# Shaping an antibody interface against a streptococcal protein

The target is a cytoplasmic protein from Streptococcus.

Target sequence: MEIKDLVLKNDILKDLVYLGQLETLSNFNGEKGQFQVHQVTDRKGMIFHVVTKASADLFEMKSAIELVNPVFFVDERYGASMTPALNVQAEKIVKK

Starting antibody Fv, with heavy (HC) and light (LC) chains each numbered sequentially: VH: QVQLQESGPGLVKPSETLSLTCTVSGFSVEDYMWHWVRQAPGKGLEWLGVIVDDMEPVYNTPFTSRLTISVDTSKNQFSLKLSSVTAADTAVYYCARFVVGGFEHWGQGTLVTVSS VL: EIVLTQSPDFQSVTPKEKVTITCRASQYVSSSLHWYQQKPDQSPKLLIKHASTLQSGIPSRFSGSGSGTDFTLTINSLEAEDAATYYCQQTYGYPITFGQGTKLEIK

Modelled complex:
């Protein structure tokens, strides 16, 4: 199962709205550090997560945002019979 | 202090539409994510959906064809309509506010019975 | 859909004993796993958020641990008032899901 088959839908990233920060992580994708997990919506019935390195930037709920250098990836911690969760990592989030 | 209060008819006939309202005090309804959860008698908790202001709701998969969640900012309320109900929809219905780290605030719940 | 499986479904416990309830997620949920207490005819009450953070106003005998897929709720000296049903919940992915519940009774 290839990441491009599961997560590559170009229009999902065009009109994003910020919903809030959910948590911080001390490692992500094999890298130690400080990461933030953000919740976003496409306004069209999908809510998903974006992981970035931690920053002091603050975004209000309902802010229009864009992702810088987003990468879709598959979390391989599932069993063979399970669908991987949708994951997006971005260099950062910026106001639109 | 945040308070959430569910209201609506406690009895609904099969095939009709269940309609509930959650009245919010202490916060503006347009500023948070609002959820509906139900619990059939003697059963576990079942998440129904979430709404953020005037955006398209996210529904739990079994309910996508029957469930409508909406917000009324003028009354500081959000609402649930579940169409084509059967006895399987008999449950206590809860409204809840999402904050970082879960559902910190719940309404007291209202029992809706689907019966002839 | 992320399925949460709790263990045990039911436990009868002597006061002052330690109680352990587990929750296993069918997929990775990081630390976006929360615990609720529900007494009969009451709304659920948040106990533990983000796997291990005690909610304000909750007695310190409650604690949580875990990350990823395996989580534990611990009651370190059971009180009579802790008789209730306990649920885990994940908010990592939509739809949001709950475990099937663990009912605790006092002997």
């Amino acid at each position: 199962m290839e990441i491009k088959d599961l997560v590559l839908k170009n229009d999902i990233l065009k009109d994003l709205v910020y919903l809030g920060q959910l948590e911080t992580l001390s490692n992500f994708n094999g890298e130690k550090g400080q990461f933030q997990v953000h919740q976003v919506t496409d306004r069209k019935g999908m809510i998903f997560h974006v992981v970035t390195k931690a920053s002091a930037d603050l975004f209000e709920m309902k802010s229009a945002i864009e992702l810088v250098n987003p990468v879709f990836f598959v979390d391989e911690r599932y069993g063979a019979s399970m669908t991987p969760a949708l994951n997006v990592q971005a260099e950062k989030i910026v106001k639109k | 202090q945040v308070q959430l209060q569910e209201s609506g008819p406690g009895l609904v006939k099969p095939s009709e539409t269940l309609s509930l309202t959650c009245t919010v005090s202490g916060f503006s309804v347009e500023d948070y994510m609002w959820h509906w959860v139900r619990q059939a008698p003697g059963k576990g908790l079942e998440w129904l959906g979430v709404i953020v202001d005037d955006m398209e709701p996210v529904y739990n998969t079994p309910f996508t064809s029957r469930l409508t969640i909406s917000v009324d900012t003028s009354k500081n309320q959000f609402s649930l309509k579940l169409s084509s109900v059967t006895a399987a929809d008999t449950a206590v219905y809860y409204c809840a506010r999402f904050v970082v780290g879960g559902f910190e605030h719940w309404g007291q719940g209202t029992l809706v019975t689907v019966s002839s | 859909e992320i399925v949460l499986t709790q263990s045990p479904d039911f436990q009868s416990v002597t006061p002052k004993e330690k109680v352990t309830i587990t929750c296993r997620a069918s997929q990775y949920v990081s630390s976006s796993l929360h615990w609720y207490q529900q007494k009969p005819d009451q709304s659920p009450k948040l106990l533990i958020k983000h796997a291990s953070t005690l909610q304000s106003g909750i007695p310190s005998r409650f604690s949580g641990s875990g990350s990823g897929t395996d989580f534990t709720l611990t009651i370190n000296s059971l009180e009579a008032e802790d008789a209730a049903t306990y649920y885990c919940q994940q908010t990592y992915g939509y739809p949001i899901t709950f475990g099937q519940g663990t009912k605790l009774e006092i002997k």

Every structure and outcome here is a computed prediction, untested by experiment.

## LC Tyr94 and HC Met33, beside target Gln39

Here is the call for LC Y94A: predicted binding is down. In the starting design, this CDR-L3 tyrosine hydrogen-bonds to target Gln39 and rests against target Ile47. Alanine has neither the hydroxyl nor the ring, which may be why the variant finds no reliable binding position. The starting design remains the incumbent, the best so far.

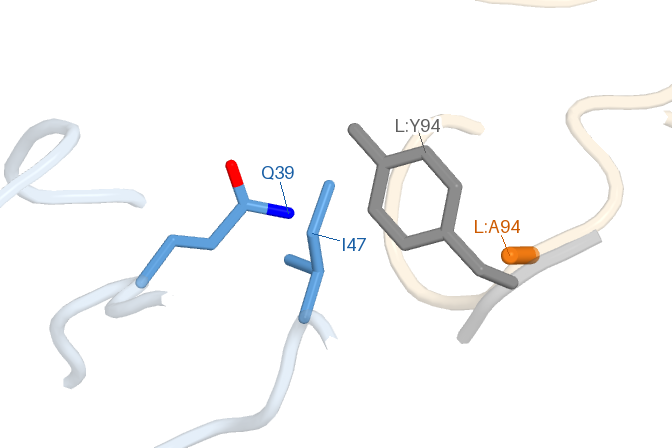
LC Y94A beside target Gln39 and Ile47, with the old side chain in gray, the new one in orange and target residues in blue. Here and below, any dashes link polar atoms that lie close in one sampled model; the text goes by what most predictions agree on, which may be fewer bonds.

As a result of LC S32A+Y94R, predicted affinity toward the target falls. The pair removes the LC Ser32 hydroxyl that bonds to target Glu23 and puts a charged side chain near hydrophobic target Ile47. Either could hurt, and the resulting complex is too uncertain to interpret.

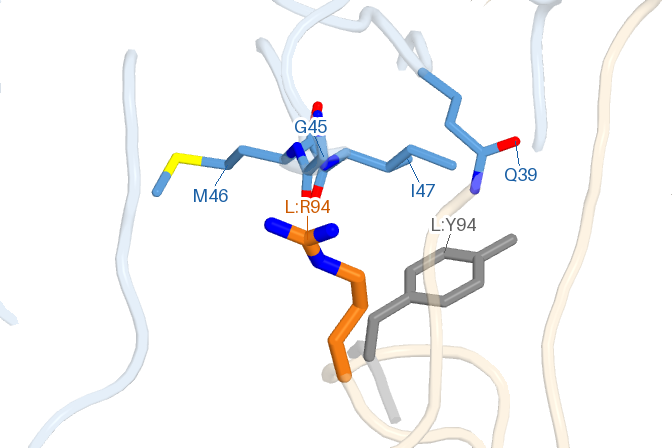
LC Y94R, overlaid on the earlier pose, near target Gln39, Gly45, Met46 and Ile47.

When HC M33Y is modeled, the complex is destabilized. HC Met33 lies against target Leu19 and Gln39, whereas the tyrosine variant cannot be placed with confidence. A flexible methionine may follow this surface better than a broad, rigid ring.

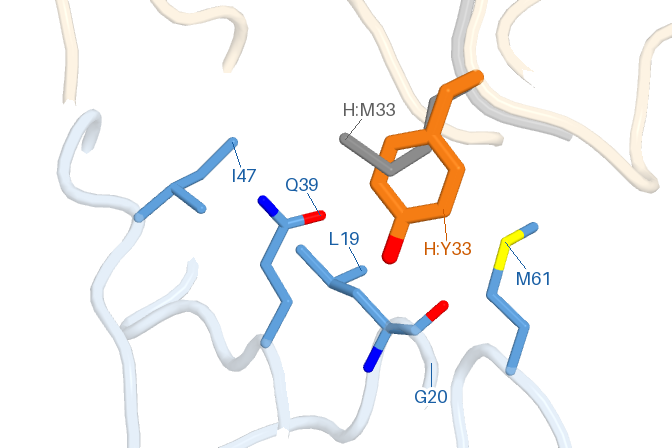
HC M33Y, overlaid on the earlier pose, near target Leu19, Gln39, Ile47 and Met61.

## CDR-L1 and the heavy-chain loops

HC V58N + LC Q27Y likely makes a better binder than the incumbent. HC Val58 leans on target Gly45 and Ile47, while asparagine uses its amide to hydrogen-bond to the backbone of that glycine. LC Gln27 touches target Tyr78 and Met82, and the new tyrosine keeps the Tyr78 contact, now between aromatic residues. Either change could supply the gain, and both carry forward.

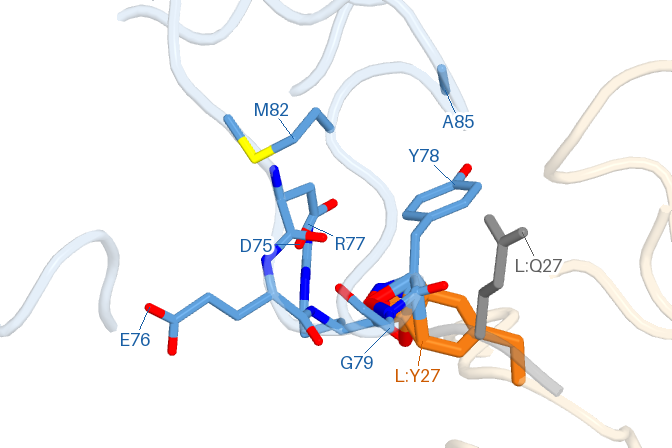
LC Q27Y beside target Asp75, Arg77, Tyr78 and Met82.

The call for HC F98Q is that predicted binding is flat. HC Phe98 touches target Leu22 in the starting model but has no consistent partner in the incumbent, and glutamine finds none either. That probably explains the indifference. Phenylalanine stays.

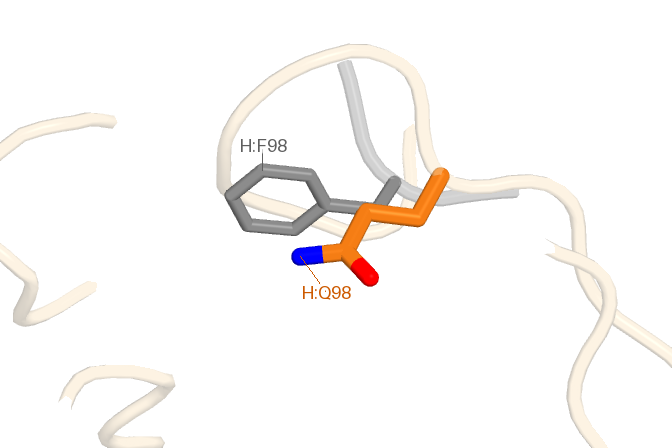
HC F98Q, with no target residue near enough to draw.

As a result of LC Y28S, computed affinity is neither gained nor lost. The tyrosine lies against target Arg77, and their backbones share a hydrogen bond. Serine contacts target Tyr78 instead, perhaps an even trade, and is not adopted.

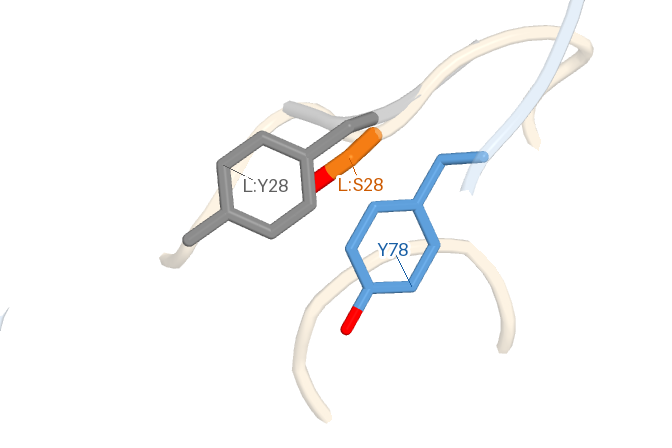
LC Y28S near target Tyr78, with the old binder overlaid on the new pose.

When LC Y27K is modeled, the stability of the complex is essentially unaffected. Lysine preserves the contact with target Tyr78 and adds target Met82, while LC Tyr92 picks up target Leu22. Lysine's long hydrocarbon stem may stand in for the ring, but the incumbent keeps its tyrosine.

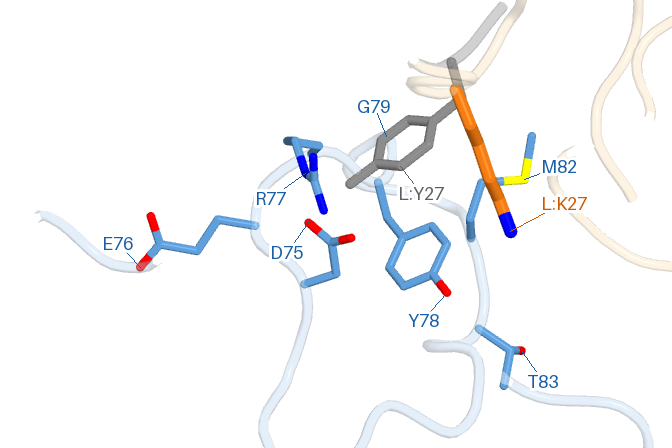
LC Y27K beside target Asp75, Tyr78, Met82 and Thr83.

## Around target Met61 and Lys62

HC Y32S likely gives a better binder than the incumbent. Tyrosine and serine both only graze target Met61, but next door, HC Asp31 gains a salt bridge to target Lys62. The benefit may therefore be indirect, with serine letting CDR-H1 bring opposite charges together. This variant becomes the incumbent.

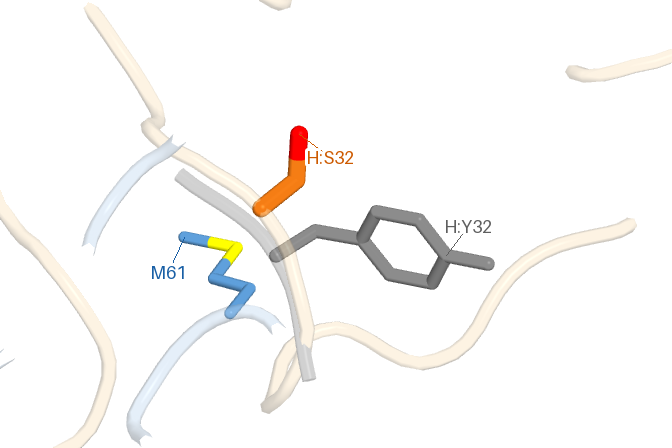
HC Y32S next to target Met61.

Here is the call for HC S32M: predicted binding is sharply down. Serine's faint contact with target Met61 gives way to a complex with no dependable arrangement. The contacts do not explain so large a drop, and neither does size alone, since the bulkier tyrosine is accommodated in earlier designs.

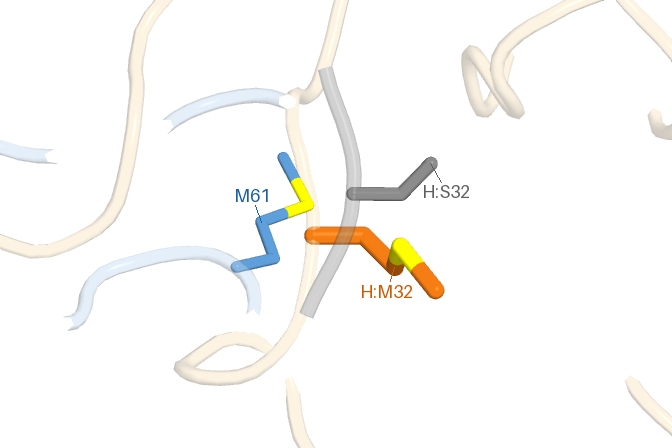
HC S32M next to target Met61.

As a result of HC D53S + LC Y94Q, the design loses predicted affinity. HC Asp53's salt bridge to target Lys62 is replaced by a backbone hydrogen bond, and HC Asp31's bridge disappears too. LC Gln94 still touches target Ile47, as tyrosine does, and HC Glu56 gains packing against target Arg43. Lost charge pairing is a plausible cause, though the missing ring may contribute.

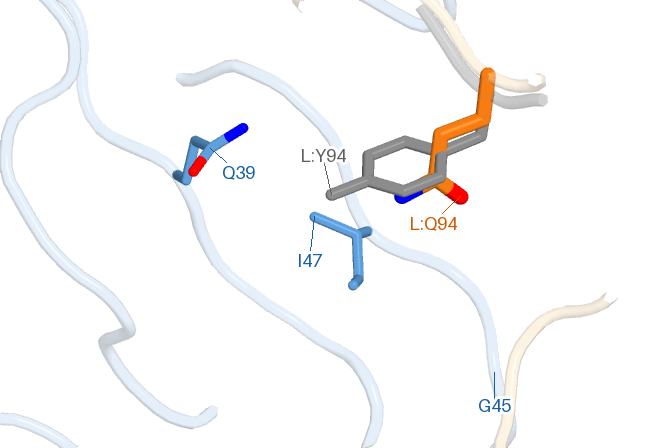
LC Y94Q beside target Gln39, Gly45 and Ile47.

When HC D31F + LC S32R is modeled, the complex is strongly destabilized. Phenylalanine cannot reproduce HC Asp31's salt bridge to target Lys62. Arginine might seem a good partner for target Glu23, but it is far longer than the serine that hydrogen-bonds there and may not fit. No trustworthy pose emerges, and the blame cannot be divided.

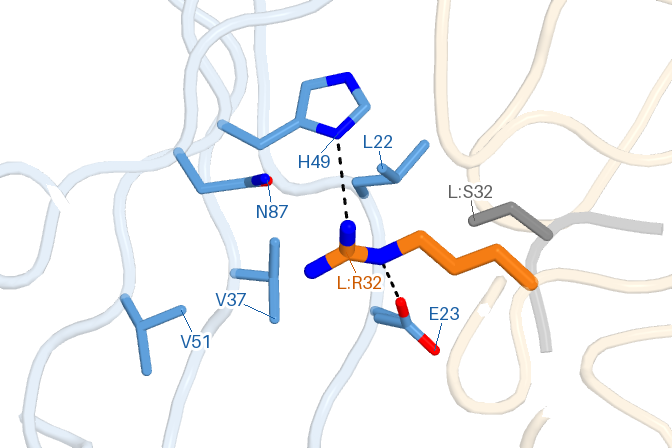
LC S32R among target Leu22, Glu23, His49 and Asn87.

HC S32T+D53R likely makes a far poorer binder than the incumbent. HC Ser32 only brushes target Met61, whereas HC Asp53 pairs with target Lys62, and with both replaced the antibody's placement is uncertain. Arginine would plausibly repel that lysine, although threonine may carry its own cost.

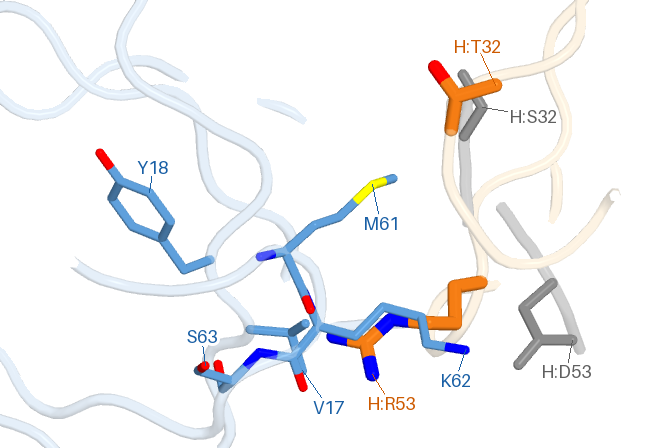
HC S32T+D53R, overlaid on the earlier pose, near target Val17, Met61 and Lys62.

## Along target Leu19 and Leu22

The call for HC S32T+F98Y is that predicted binding is steeply down. In this incumbent, HC Phe98 sits against target Leu22, while tyrosine only skims target Leu22 and Gln39. Threonine, like serine, hardly meets target Met61, yet the bridge from HC Asp31 to target Lys62 is lost. Threonine's branching may disturb CDR-H1, or tyrosine's hydroxyl may suit the leucine surface poorly.

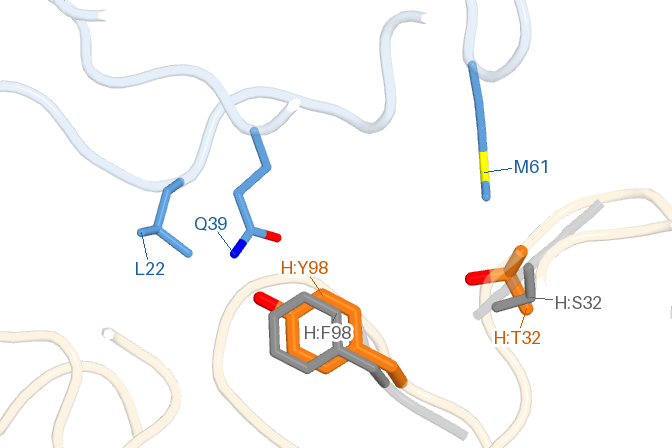
HC S32T+F98Y with target Leu22, Gln39 and Met61.

As a result of HC V52I+E56W, much of the expected affinity is lost. HC Val52 rests on target Leu19, while HC Glu56 lies along target Lys44 and bonds backbone to backbone with target Arg43. The variant has no convincing docked position. Isoleucine may crowd the leucine, or tryptophan may be a poor substitute for an acid beside a positively charged loop.

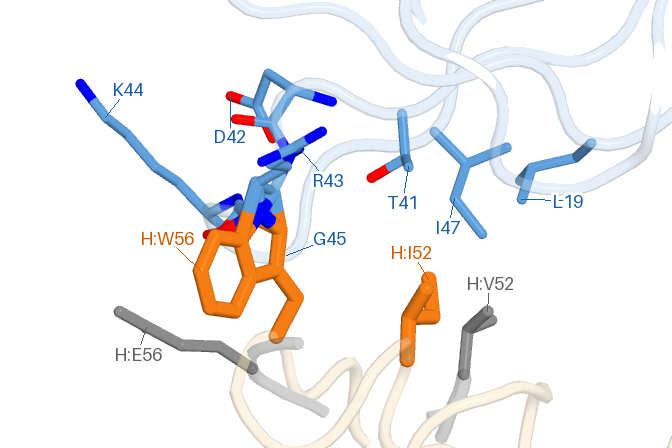
HC V52I+E56W near target Leu19, Arg43, Lys44 and Ile47.

When HC V100K is modeled, the complex is stabilized. Valine presses against target Leu22, whereas lysine only grazes target Gln21 and Leu22, so the local contacts do not explain the gain.

Elsewhere, HC Phe98 reaches target Gln39, LC Tyr28 meets target Phe73, and LC Ser31 takes over from LC Ser30 in bonding to target Glu23. LC Tyr92 gives up its packing and backbone hydrogen bond with target His49. The interface may be settling into a better overall fit, and the lysine is kept.

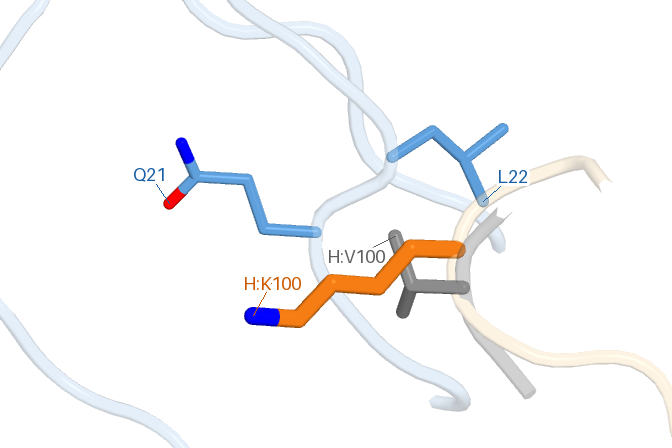
HC V100K beside target Gln21 and Leu22.

## The whole interface

The best design overall carries HC Y32S+V58N+V100K and LC Q27Y. It is predicted to bind far better than the starting design, and its interface is modeled with confidence.

Final sequence: VH: QVQLQESGPGLVKPSETLSLTCTVSGFSVEDSMWHWVRQAPGKGLEWLGVIVDDMEPNYNTPFTSRLTISVDTSKNQFSLKLSSVTAADTAVYYCARFVKGGFEHWGQGTLVTVSS VL: EIVLTQSPDFQSVTPKEKVTITCRASYYVSSSLHWYQQKPDQSPKLLIKHASTLQSGIPSRFSGSGSGTDFTLTINSLEAEDAATYYCQQTYGYPITFGQGTKLEIK

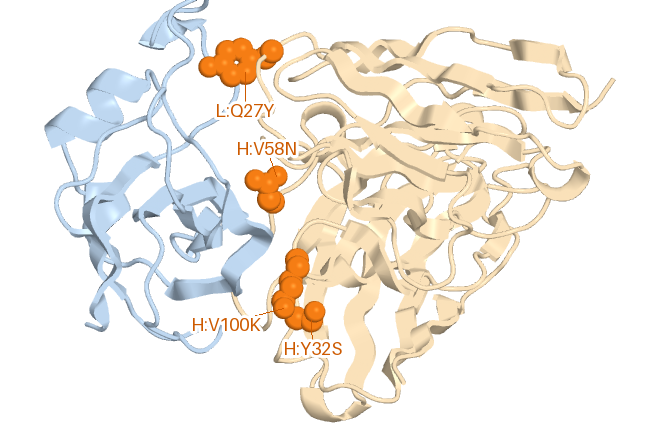
The final complex, with the target in pale blue, the binder in pale orange and side chains that differ from the start as orange spheres.

The predictions favor acidic heavy-chain residues facing the target's basic loops. In the final model, HC Asp31 and Asp53 pair with target Lys62, HC Asp54 pairs with target Arg43, and HC Glu56 lies beside target Lys44. Nearby, the amide of HC Asn58 bonds to the backbone of target Gly45.

On the target's strands, they favor hydrophobic packing: HC Met33 and Val52 on target Leu19, and LC Tyr94 on target Ile47. HC Phe98 covers target Leu22, although glutamine does about as well in an earlier design. LC Tyr27 and Tyr28 meet the target loop around Asp75, but lysine and serine, respectively, appear tolerated there. Serine at HC 32 and lysine at HC 100 are both favored despite little direct contact, apparently through their effects on other residues.

The predictions argue against tyrosine at HC 33, methionine at HC 32 and trimming LC Tyr94 to alanine. With less certainty, because these mutations come in pairs, they also discourage threonine at HC 32, replacing LC Ser32, adding bulk at HC 52, 56 or 98, and removing the acids that face target Lys62.